A lysine, with its long greasy stem and charged tip, sits on a helix of 6008_t:CDS:1, a protein from Glomeromycetes fungi. That helix and its neighbour form much of the site for a 94-residue minibinder. Every structure and change in binding here is computed rather than measured.

Target sequence: MTYINEPKGNYYIIADHLRTTIFALADGATFEPKGRGYILRKLVKKATLLSHLLHLNSEHLQKISEKLIEVNASYYQHLKEKEVLIISELKKEIEKNQKFIVRTNQELEKYYTPEIMAEDIFF

Starting binder: SLLKALKKITKIVKHVKSAEDVKEVREILLVIAFEKYDDDDDDDDEDEDEEELISAMAEFLALLAQYAASGGGDKKLAKALMRKLKRIEKLLKQ

A model of the two together, with the target as the first chain:
């Protein structure tokens, strides 16, 4: 919970978790529900939550991921060779978590009384 | 960190001034709910617990919005808000 008001730390955590996931996916890991896959799911889940708090969308996260691959590809060329697979799998997991955030937000508003703006009615 | 989040919500409730304060509380509750539950899980019991927690949070937010709109001085609303927050805390501990 301390990360709600710490935007620089949040950005670092996003980059760190995406980098760890990128390397693991390049090495053949998957987002399976157990073992290493479960850990990767948790890393991407946290990165997605922090990106929501920073108002970053899927395109921002994709560009961050592409940059992480680019800066590491000179030393680890396998990242570039698998980039399409890595970005595709990562995008699917991110979008899953983004949908969960949207659904949860909608449910949090379900008892919200209708807010009829009196000014809107009388303009 | 859960304790810190609940303390922050309590402080905001005591000094609520605007819709922006209600928005801040909603973001805190969203983070709590998102971190507690995994959407991948097919466990129906967890889904019922999730629904109960989210419903309690939604009720709290609706009442908080009403309290903020009324100017934040209604002692009966403040007491009701604290009861609902305790309900949320209880659900988080189970």
């Amino acid at each position: 919970m301390t990360y709600i008001n710490e935007p620089k730390g949040n950005y670092y955590i996003i980059a760190d978790h995406l980098r760890t996931t990128i390397f693991a996916l390049a090495d053949g890991a998957t987002f399976e529900p157990k073992g290493r896959g479960y850990i990767l799911r948790k890393l991407v889940k946290k990165a997605t939550l922090l990106s929501h708090l920073l108002h970053l969308n899927s395109e921002h996260l994709q560009k961050i991921s592409e940059k992480l691959i680019e800066v590491n590809a000179s030393y680890y060329q396998h990242l570039k060779e698998k980039e399409v697979l890595i970005i595709s799998e990562l995008k699917k997991e991110i979008e899953k978590n983004q949908k969960f955030i949207v659904r949860t937000n909608q449910e949090l508003e379900k008892y919200y009384t209708p807010e009829i703006m009196a000014e809107d009615i009388f303009f | 960190s859960l304790l810190k989040a609940l303390k922050k919500i309590t402080k905001i409730v005591k000094h609520v001034k605007s819709a922006e304060d209600v928005k801040e509380v909603r973001e805190i509750l969203l983070v709590i709910a998102f971190e507690k539950y995994d959407d991948d899980d097919d466990d129906d019991d967890e889904d019922e617990d999730e629904e109960e927690l989210i419903s309690a949070m939604a009720e709290f937010l609706a009442l908080l919005a009403q309290y903020a709109a009324s100017g934040g001085g209604d002692k009966k609303l403040a007491k009701a808000l604290m009861r609902k927050l305790k309900r949320i805390e209880k659900l988080l501990k189970q």

The binder's second helix initially lies against the target's Lys45, Leu49, His52, Phe100 and Ile101, and its third against Leu108 and Tyr111. Each candidate is made from, and compared with, the best design so far, called the parent. Changed residues belong to the binder, and the residues they contact belong to the target.

## Candidate 1

Problem: Does S1M + E35Y do anything to binding?

Solution: Yes, it is predicted to weaken it. The binder's new N-terminal methionine meets the target's Met1. On helix 2, Tyr35 reaches Leu49 but gives up the glutamate's hydrogen bond to Tyr3, possibly a poor trade.

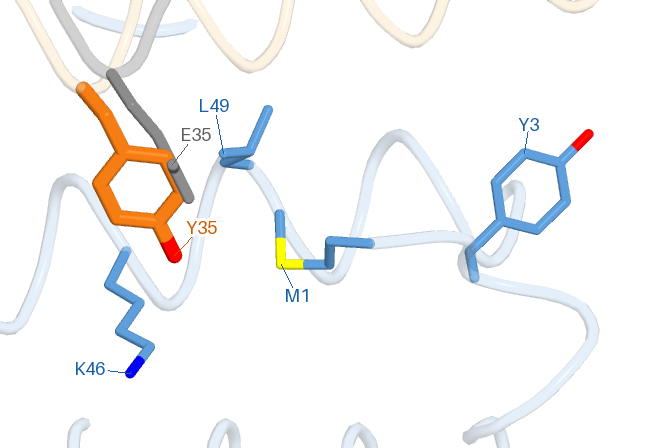
E35Y near the target's Tyr3 and Leu49, with the old side chain gray, the new one orange and target residues blue. Dashes in these pictures mark polar contacts in a single prediction; a bond that most other predictions lack is treated as absent in the text.

## Candidate 2

Problem: Would dropping K8D + I28R + E59K + A62I mean missing a better binder?

Solution: No, predicted binding declines. Arg28 finds Met1 and Ile62 still touches Tyr111, but Lys59 loses that ring and the binder shifts. No single change can be blamed.

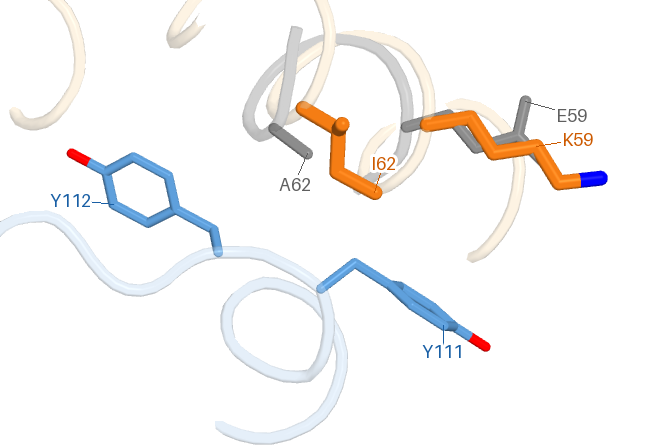
A62I and E59K beside the target's Tyr111 and Tyr112.

## Candidate 3

Problem: Is L29F worth pursuing?

Solution: Yes, it is predicted to bind better. Leu29, on helix 2, has no lasting contact, whereas phenylalanine reaches Leu108, probably burying more hydrophobic surface. Nearby binder residues also pick up the target's Ile121 and Phe122. This becomes the parent.

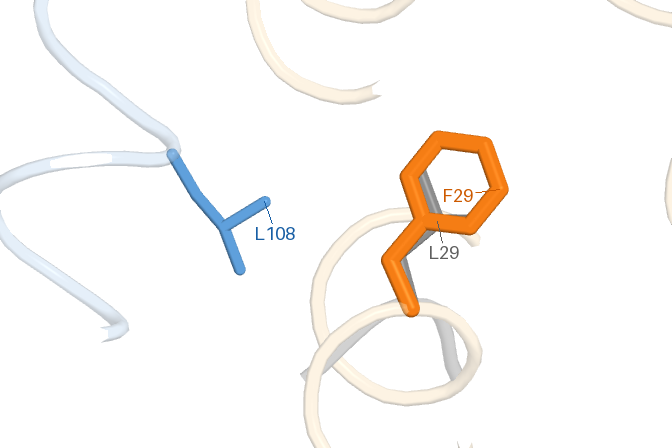
L29F beside the target's Leu108.

## Candidate 4

Problem: Does E27R + F34M strengthen the binder's hold?

Solution: No, predicted binding stays roughly where it was. Met34 loses Asn97 but keeps Lys45, Leu49, Phe100 and Ile101, so a flexible hydrophobic chain seems able to stand in for the ring. Arg27 adds Leu53. The parent stays.

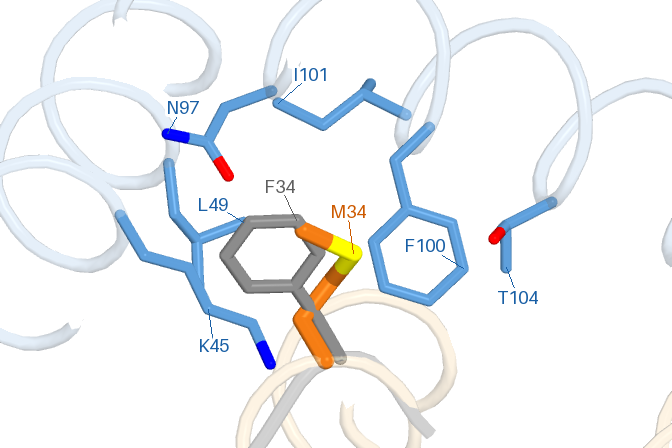
F34M among the target's Lys45, Leu49, Phe100 and Ile101.

## Candidate 5

Problem: Which way, if any, would M57R + E59I move binding?

Solution: Sharply downward in the prediction, with no reliable placement of the binder. The parent's Met57 and Glu59, on helix 3, rest against Leu108 and Tyr111. Putting a charge against that leucine may be costly.

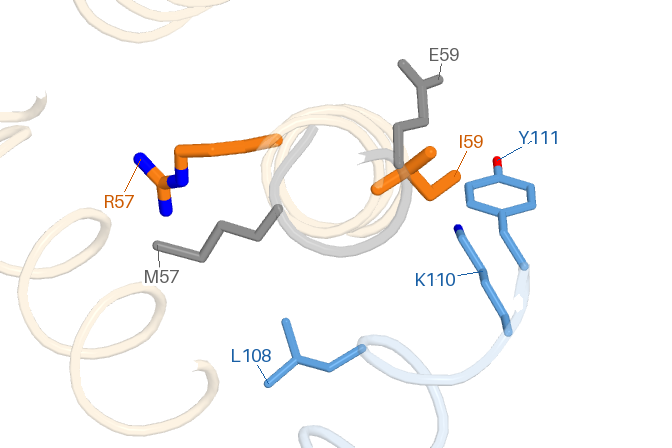
E59I and M57R, laid onto the parent's pose, near the target's Leu108 and Tyr111.

## Candidate 6

Problem: Would L30Y + F34Y make a stronger or a weaker binder?

Solution: Much weaker, the prediction suggests. Tyr34 adds a hydrogen bond to the backbone of Lys45 and loses Asn97. Tyr30 keeps His52 and Asn105 but loses Ile101 and Thr104, perhaps fitting poorly where leucine nestles between the target's helices.

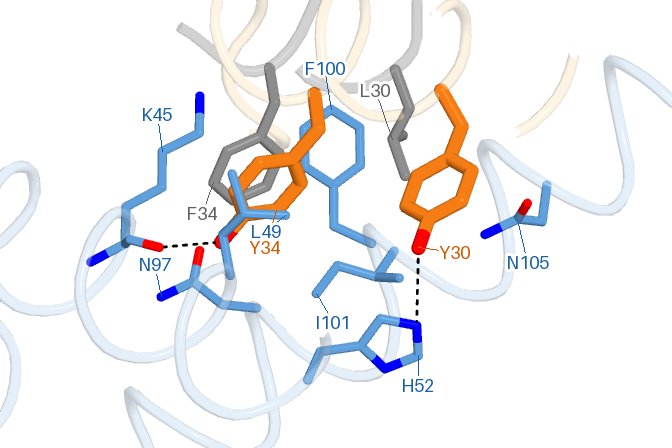
F34Y and L30Y near the target's Lys45, His52 and Ile101.

## Candidate 7

Problem: Does E27R + A33P + A62R + A65V affect binding at all?

Solution: Yes, predicted binding falls steeply, and the complex cannot be modelled with confidence. Proline may disrupt helix 2, while arginine may crowd Tyr111 and Tyr112, where Ala62 fits closely.

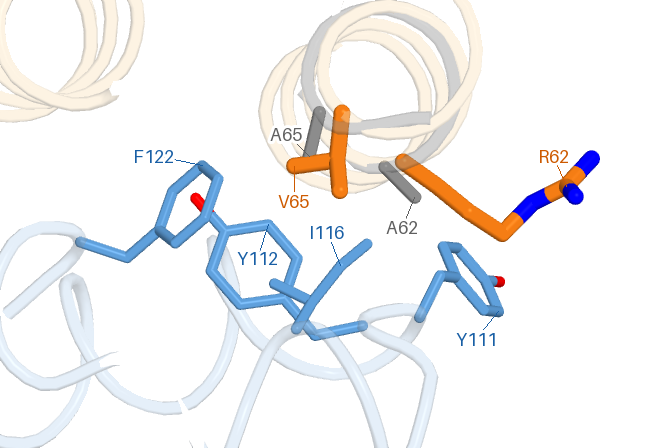
A65V and A62R, laid onto the parent's pose, near the target's Tyr111, Tyr112 and Ile116.

## Candidate 8

Problem: Would skipping D44G mean missing a better binder?

Solution: No, it is predicted to bind about the same. Neither aspartate nor glycine at this loop position keeps in touch with the target. The parent stays.

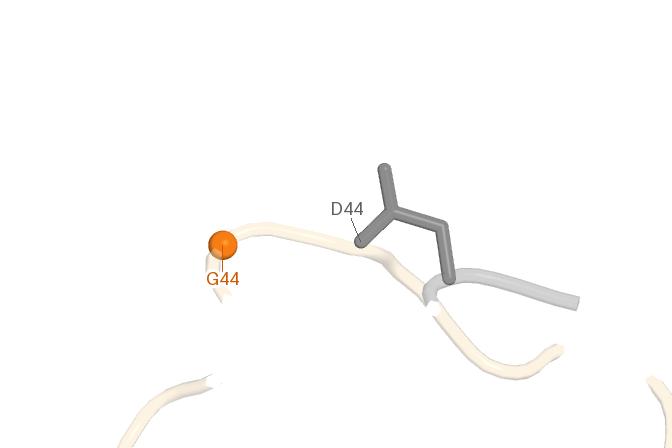
D44G, with the old binder laid onto the new pose and no target residue close enough to draw.

## Candidate 9

Problem: Is D40W + A58W worth pursuing?

Solution: No, it is predicted to bind far worse, with no trustworthy binding arrangement. Asp40, in the loop, had salt bridges to Arg41 and Lys96. Ala58 sits against Leu108, Lys110 and Tyr111, where tryptophan probably lacks room.

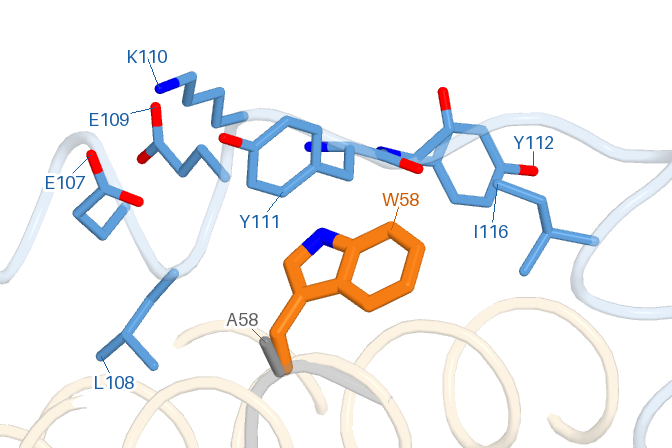
A58W near the target's Leu108, Lys110 and Tyr111.

## Candidate 10

Problem: Does F34Y + A65Q tighten the binder's hold?

Solution: Yes, it strengthens predicted binding. Tyr34 again adds a hydrogen bond to the Lys45 backbone while keeping its hydrophobic neighbours. On helix 3, Gln65 trades Ile116 and Phe122 for contact with Tyr112 and a hydrogen bond to the Thr113 backbone. Either could help, and both enter the parent. The result also points to L30Y as the likelier problem in candidate 6.

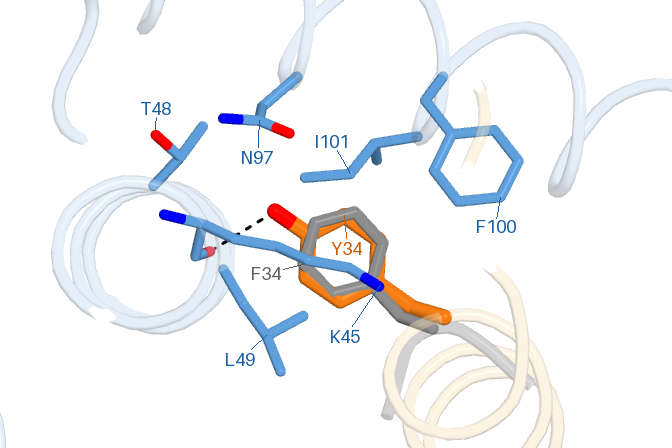
F34Y among the target's Lys45, Leu49, Phe100 and Ile101.

## Candidate 11

Problem: In what direction would R26N + I32V + E35K + E50D move binding?

Solution: Neither way, by prediction. Asn26 replaces a salt bridge to Glu109 with hydrogen bonds to Glu109 and Tyr112. Lys35 loses Tyr3 and Leu49, and the binder shifts, exchanging backbone hydrogen bonds to Lys45 for other contacts. Gains may offset losses, and the parent stays.

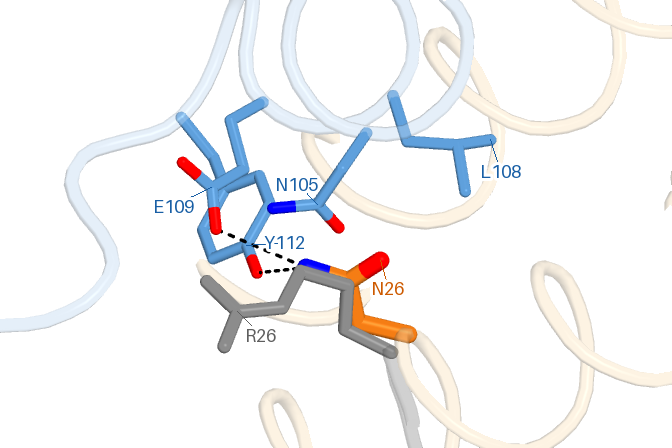
R26N near the target's Glu109 and Tyr112.

## Candidate 12

Problem: Would F29M be stronger or weaker?

Solution: Neither; it looks equivalent in the prediction. Methionine reaches Leu108 just as phenylalanine does, suggesting that hydrophobic reach matters more than a ring. The parent keeps Phe29.

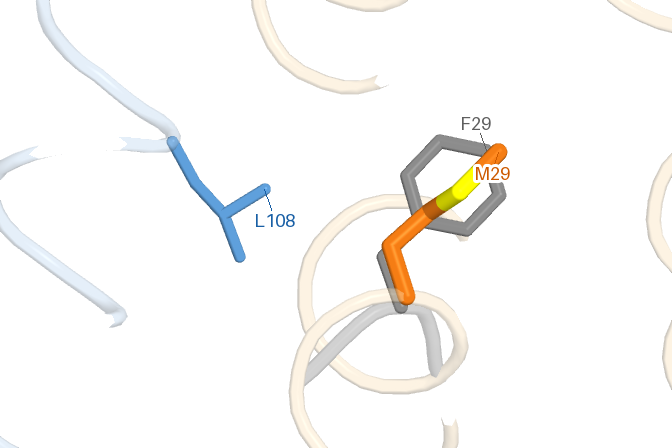
F29M beside the target's Leu108.

## Candidate 13

Problem: Does R26K + V31I + Y37H + D44G do anything to binding?

Solution: Yes, it is predicted to strengthen it. Lys26 keeps the Glu109 salt bridge and adds a hydrogen bond to Asn105. Ile31 loses Tyr3 but retains Met1, Ile4 and Leu49. In the loop, His37 adds Phe100 while keeping a backbone hydrogen bond to Lys45. D44G was neutral alone, so the gain probably lies among the other three. All four enter the parent.

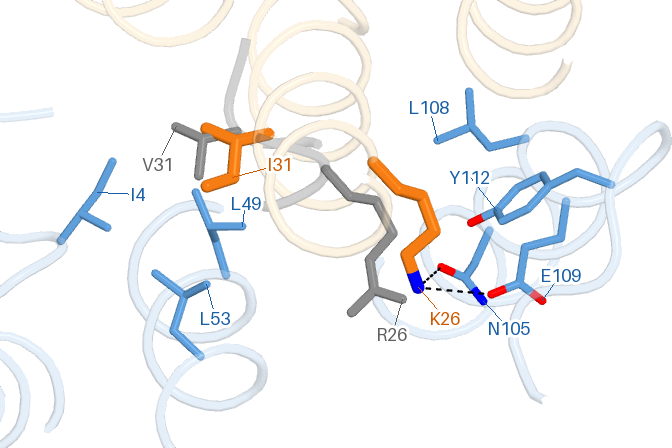
R26K and V31I near the target's Ile4, Leu49, Asn105 and Glu109.

## Candidate 14

Problem: Would dropping I31R + Y34L + D40Q + A58I mean missing a better binder?

Solution: No, predicted binding declines. Arg31 loses Met1 and Ile4, and Leu34 loses Leu49 and the extra hydrogen bond to Lys45. The binder also shifts, perhaps to accommodate Ile58, and Phe29 leaves Leu108.

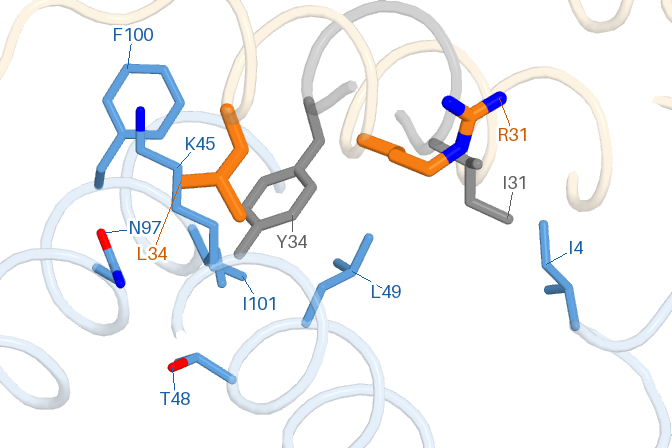
Y34L and I31R near the target's Ile4, Lys45 and Leu49.

## Candidate 15

Problem: Is L30N + D38M + A58N + Q65N worth pursuing?

Solution: No, it is predicted to bind far worse. Polar Asn30 abandons His52, Ile101 and Thr104 for Asn105, and the shorter Asn65 loses the Thr113 hydrogen bond. New contacts from Met38 to Lys45 and Lys46, and from Asn58 to the Glu107 backbone, apparently cannot compensate.

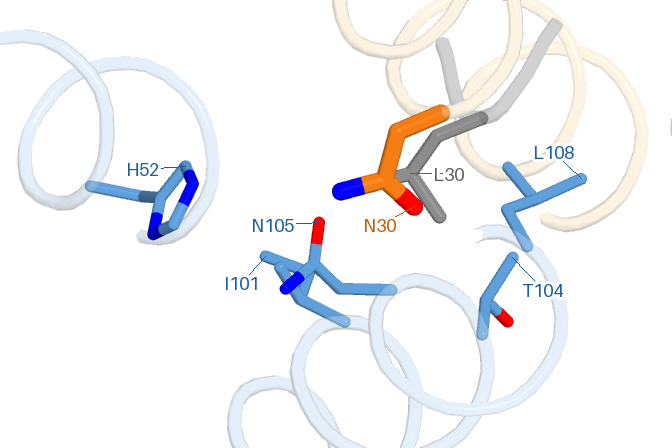
L30N near the target's His52, Ile101, Thr104 and Asn105.

## Candidate 16

Problem: Does D40A + Q66E strengthen the binder's hold?

Solution: No, predicted binding hardly moves. In this parent, position 40 only grazes Pro33 and Arg41, and position 66 has no persistent partner, so little seems at stake. Neither change is kept.

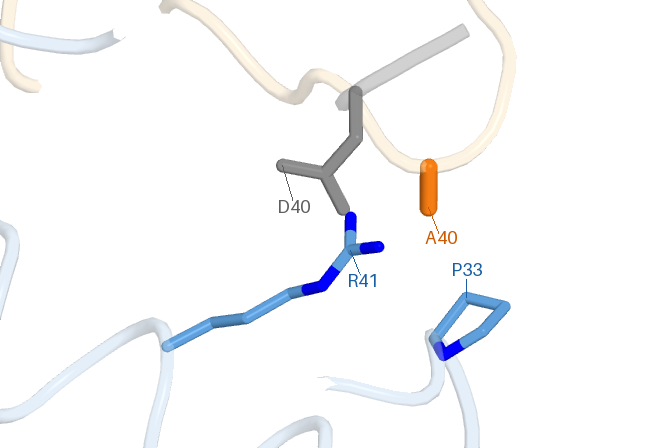
D40A near the target's Pro33 and Arg41, with the old binder laid onto the new pose.

## Candidate 17

Problem: Which way would K26H + A33V move binding?

Solution: It stays put in the prediction. His26 gives up the Glu109 salt bridge but hydrogen-bonds to both Asn105 and Tyr112, and Val33 settles against Phe100 and Thr104. The trade seems even, and the parent stays.

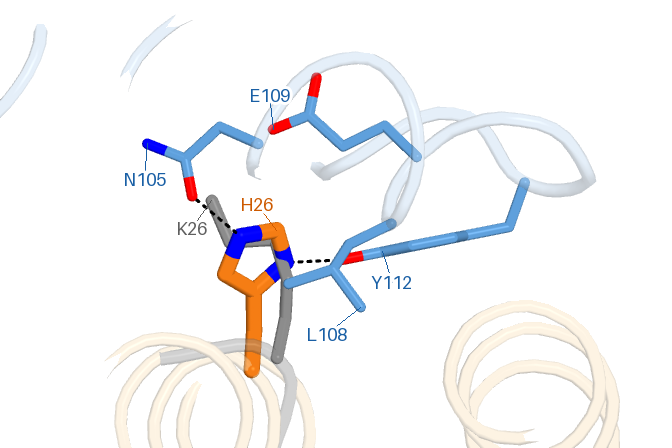
K26H near the target's Asn105, Glu109 and Tyr112.

## Candidate 18

Problem: Would V22R + Y34F + E35A + Q65I be stronger or weaker?

Solution: Weaker, the prediction suggests. Arg22 leaves Tyr112 for salt bridges with Glu119 and Asp120. Meanwhile Phe34 and Ala35 each lose a hydrogen bond to Lys45, and Ile65 loses the one to Thr113. Those losses may outweigh the new charge pairs.

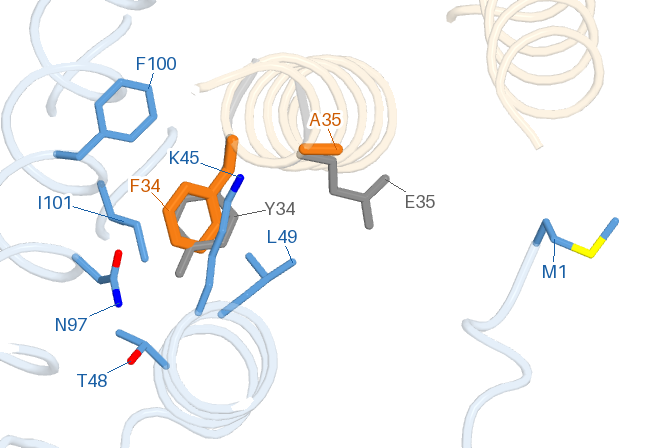
Y34F and E35A near the target's Lys45, Leu49 and Phe100.

## What this target wants

The best design is candidate 13, carrying R26K + L29F + V31I + F34Y + Y37H + D44G + A65Q. It is predicted to bind far better than the start, with a confidently modelled interface.

Final binder: SLLKALKKITKIVKHVKSAEDVKEVKEIFLIIAYEKHDDDDDDGDEDEDEEELISAMAEFLALLQQYAASGGGDKKLAKALMRKLKRIEKLLKQ

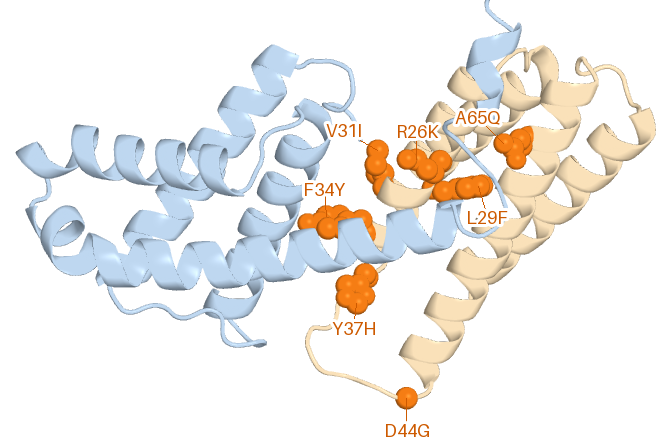
The final complex, with the target pale blue, the binder pale orange and side chains that differ from the start as orange spheres.

On the binder's helix 2, the predictions favor a hydrophobic core. Position 29 needs reach toward the target's Leu108, which phenylalanine and methionine both provide. Leu30 suits the space by His52, Ile101 and Thr104, and valine or isoleucine at 31 covers Ile4 and Leu49. Position 34 suits a large side chain against Leu49, Phe100 and Ile101, with tyrosine also bonding to the Lys45 backbone.

Around that core, the favored design places hydrogen-bonding residues: Lys26 by Asn105 and Glu109, Glu35 and His37 by Lys45, and Gln65 by Thr113. Position 26 also tolerates arginine, asparagine and histidine. On helix 3, the predictions favor keeping Met57 against Leu108, and Glu59 and the small Ala58 and Ala62 against Tyr111. Positions 44 and 66 appear to matter little.

They argue against replacing Leu30, enlarging 58 or 62, putting arginine at 31 or 57, and placing proline in helix 2. Each of those warnings comes from changes made in combination, so individual blame remains an inference.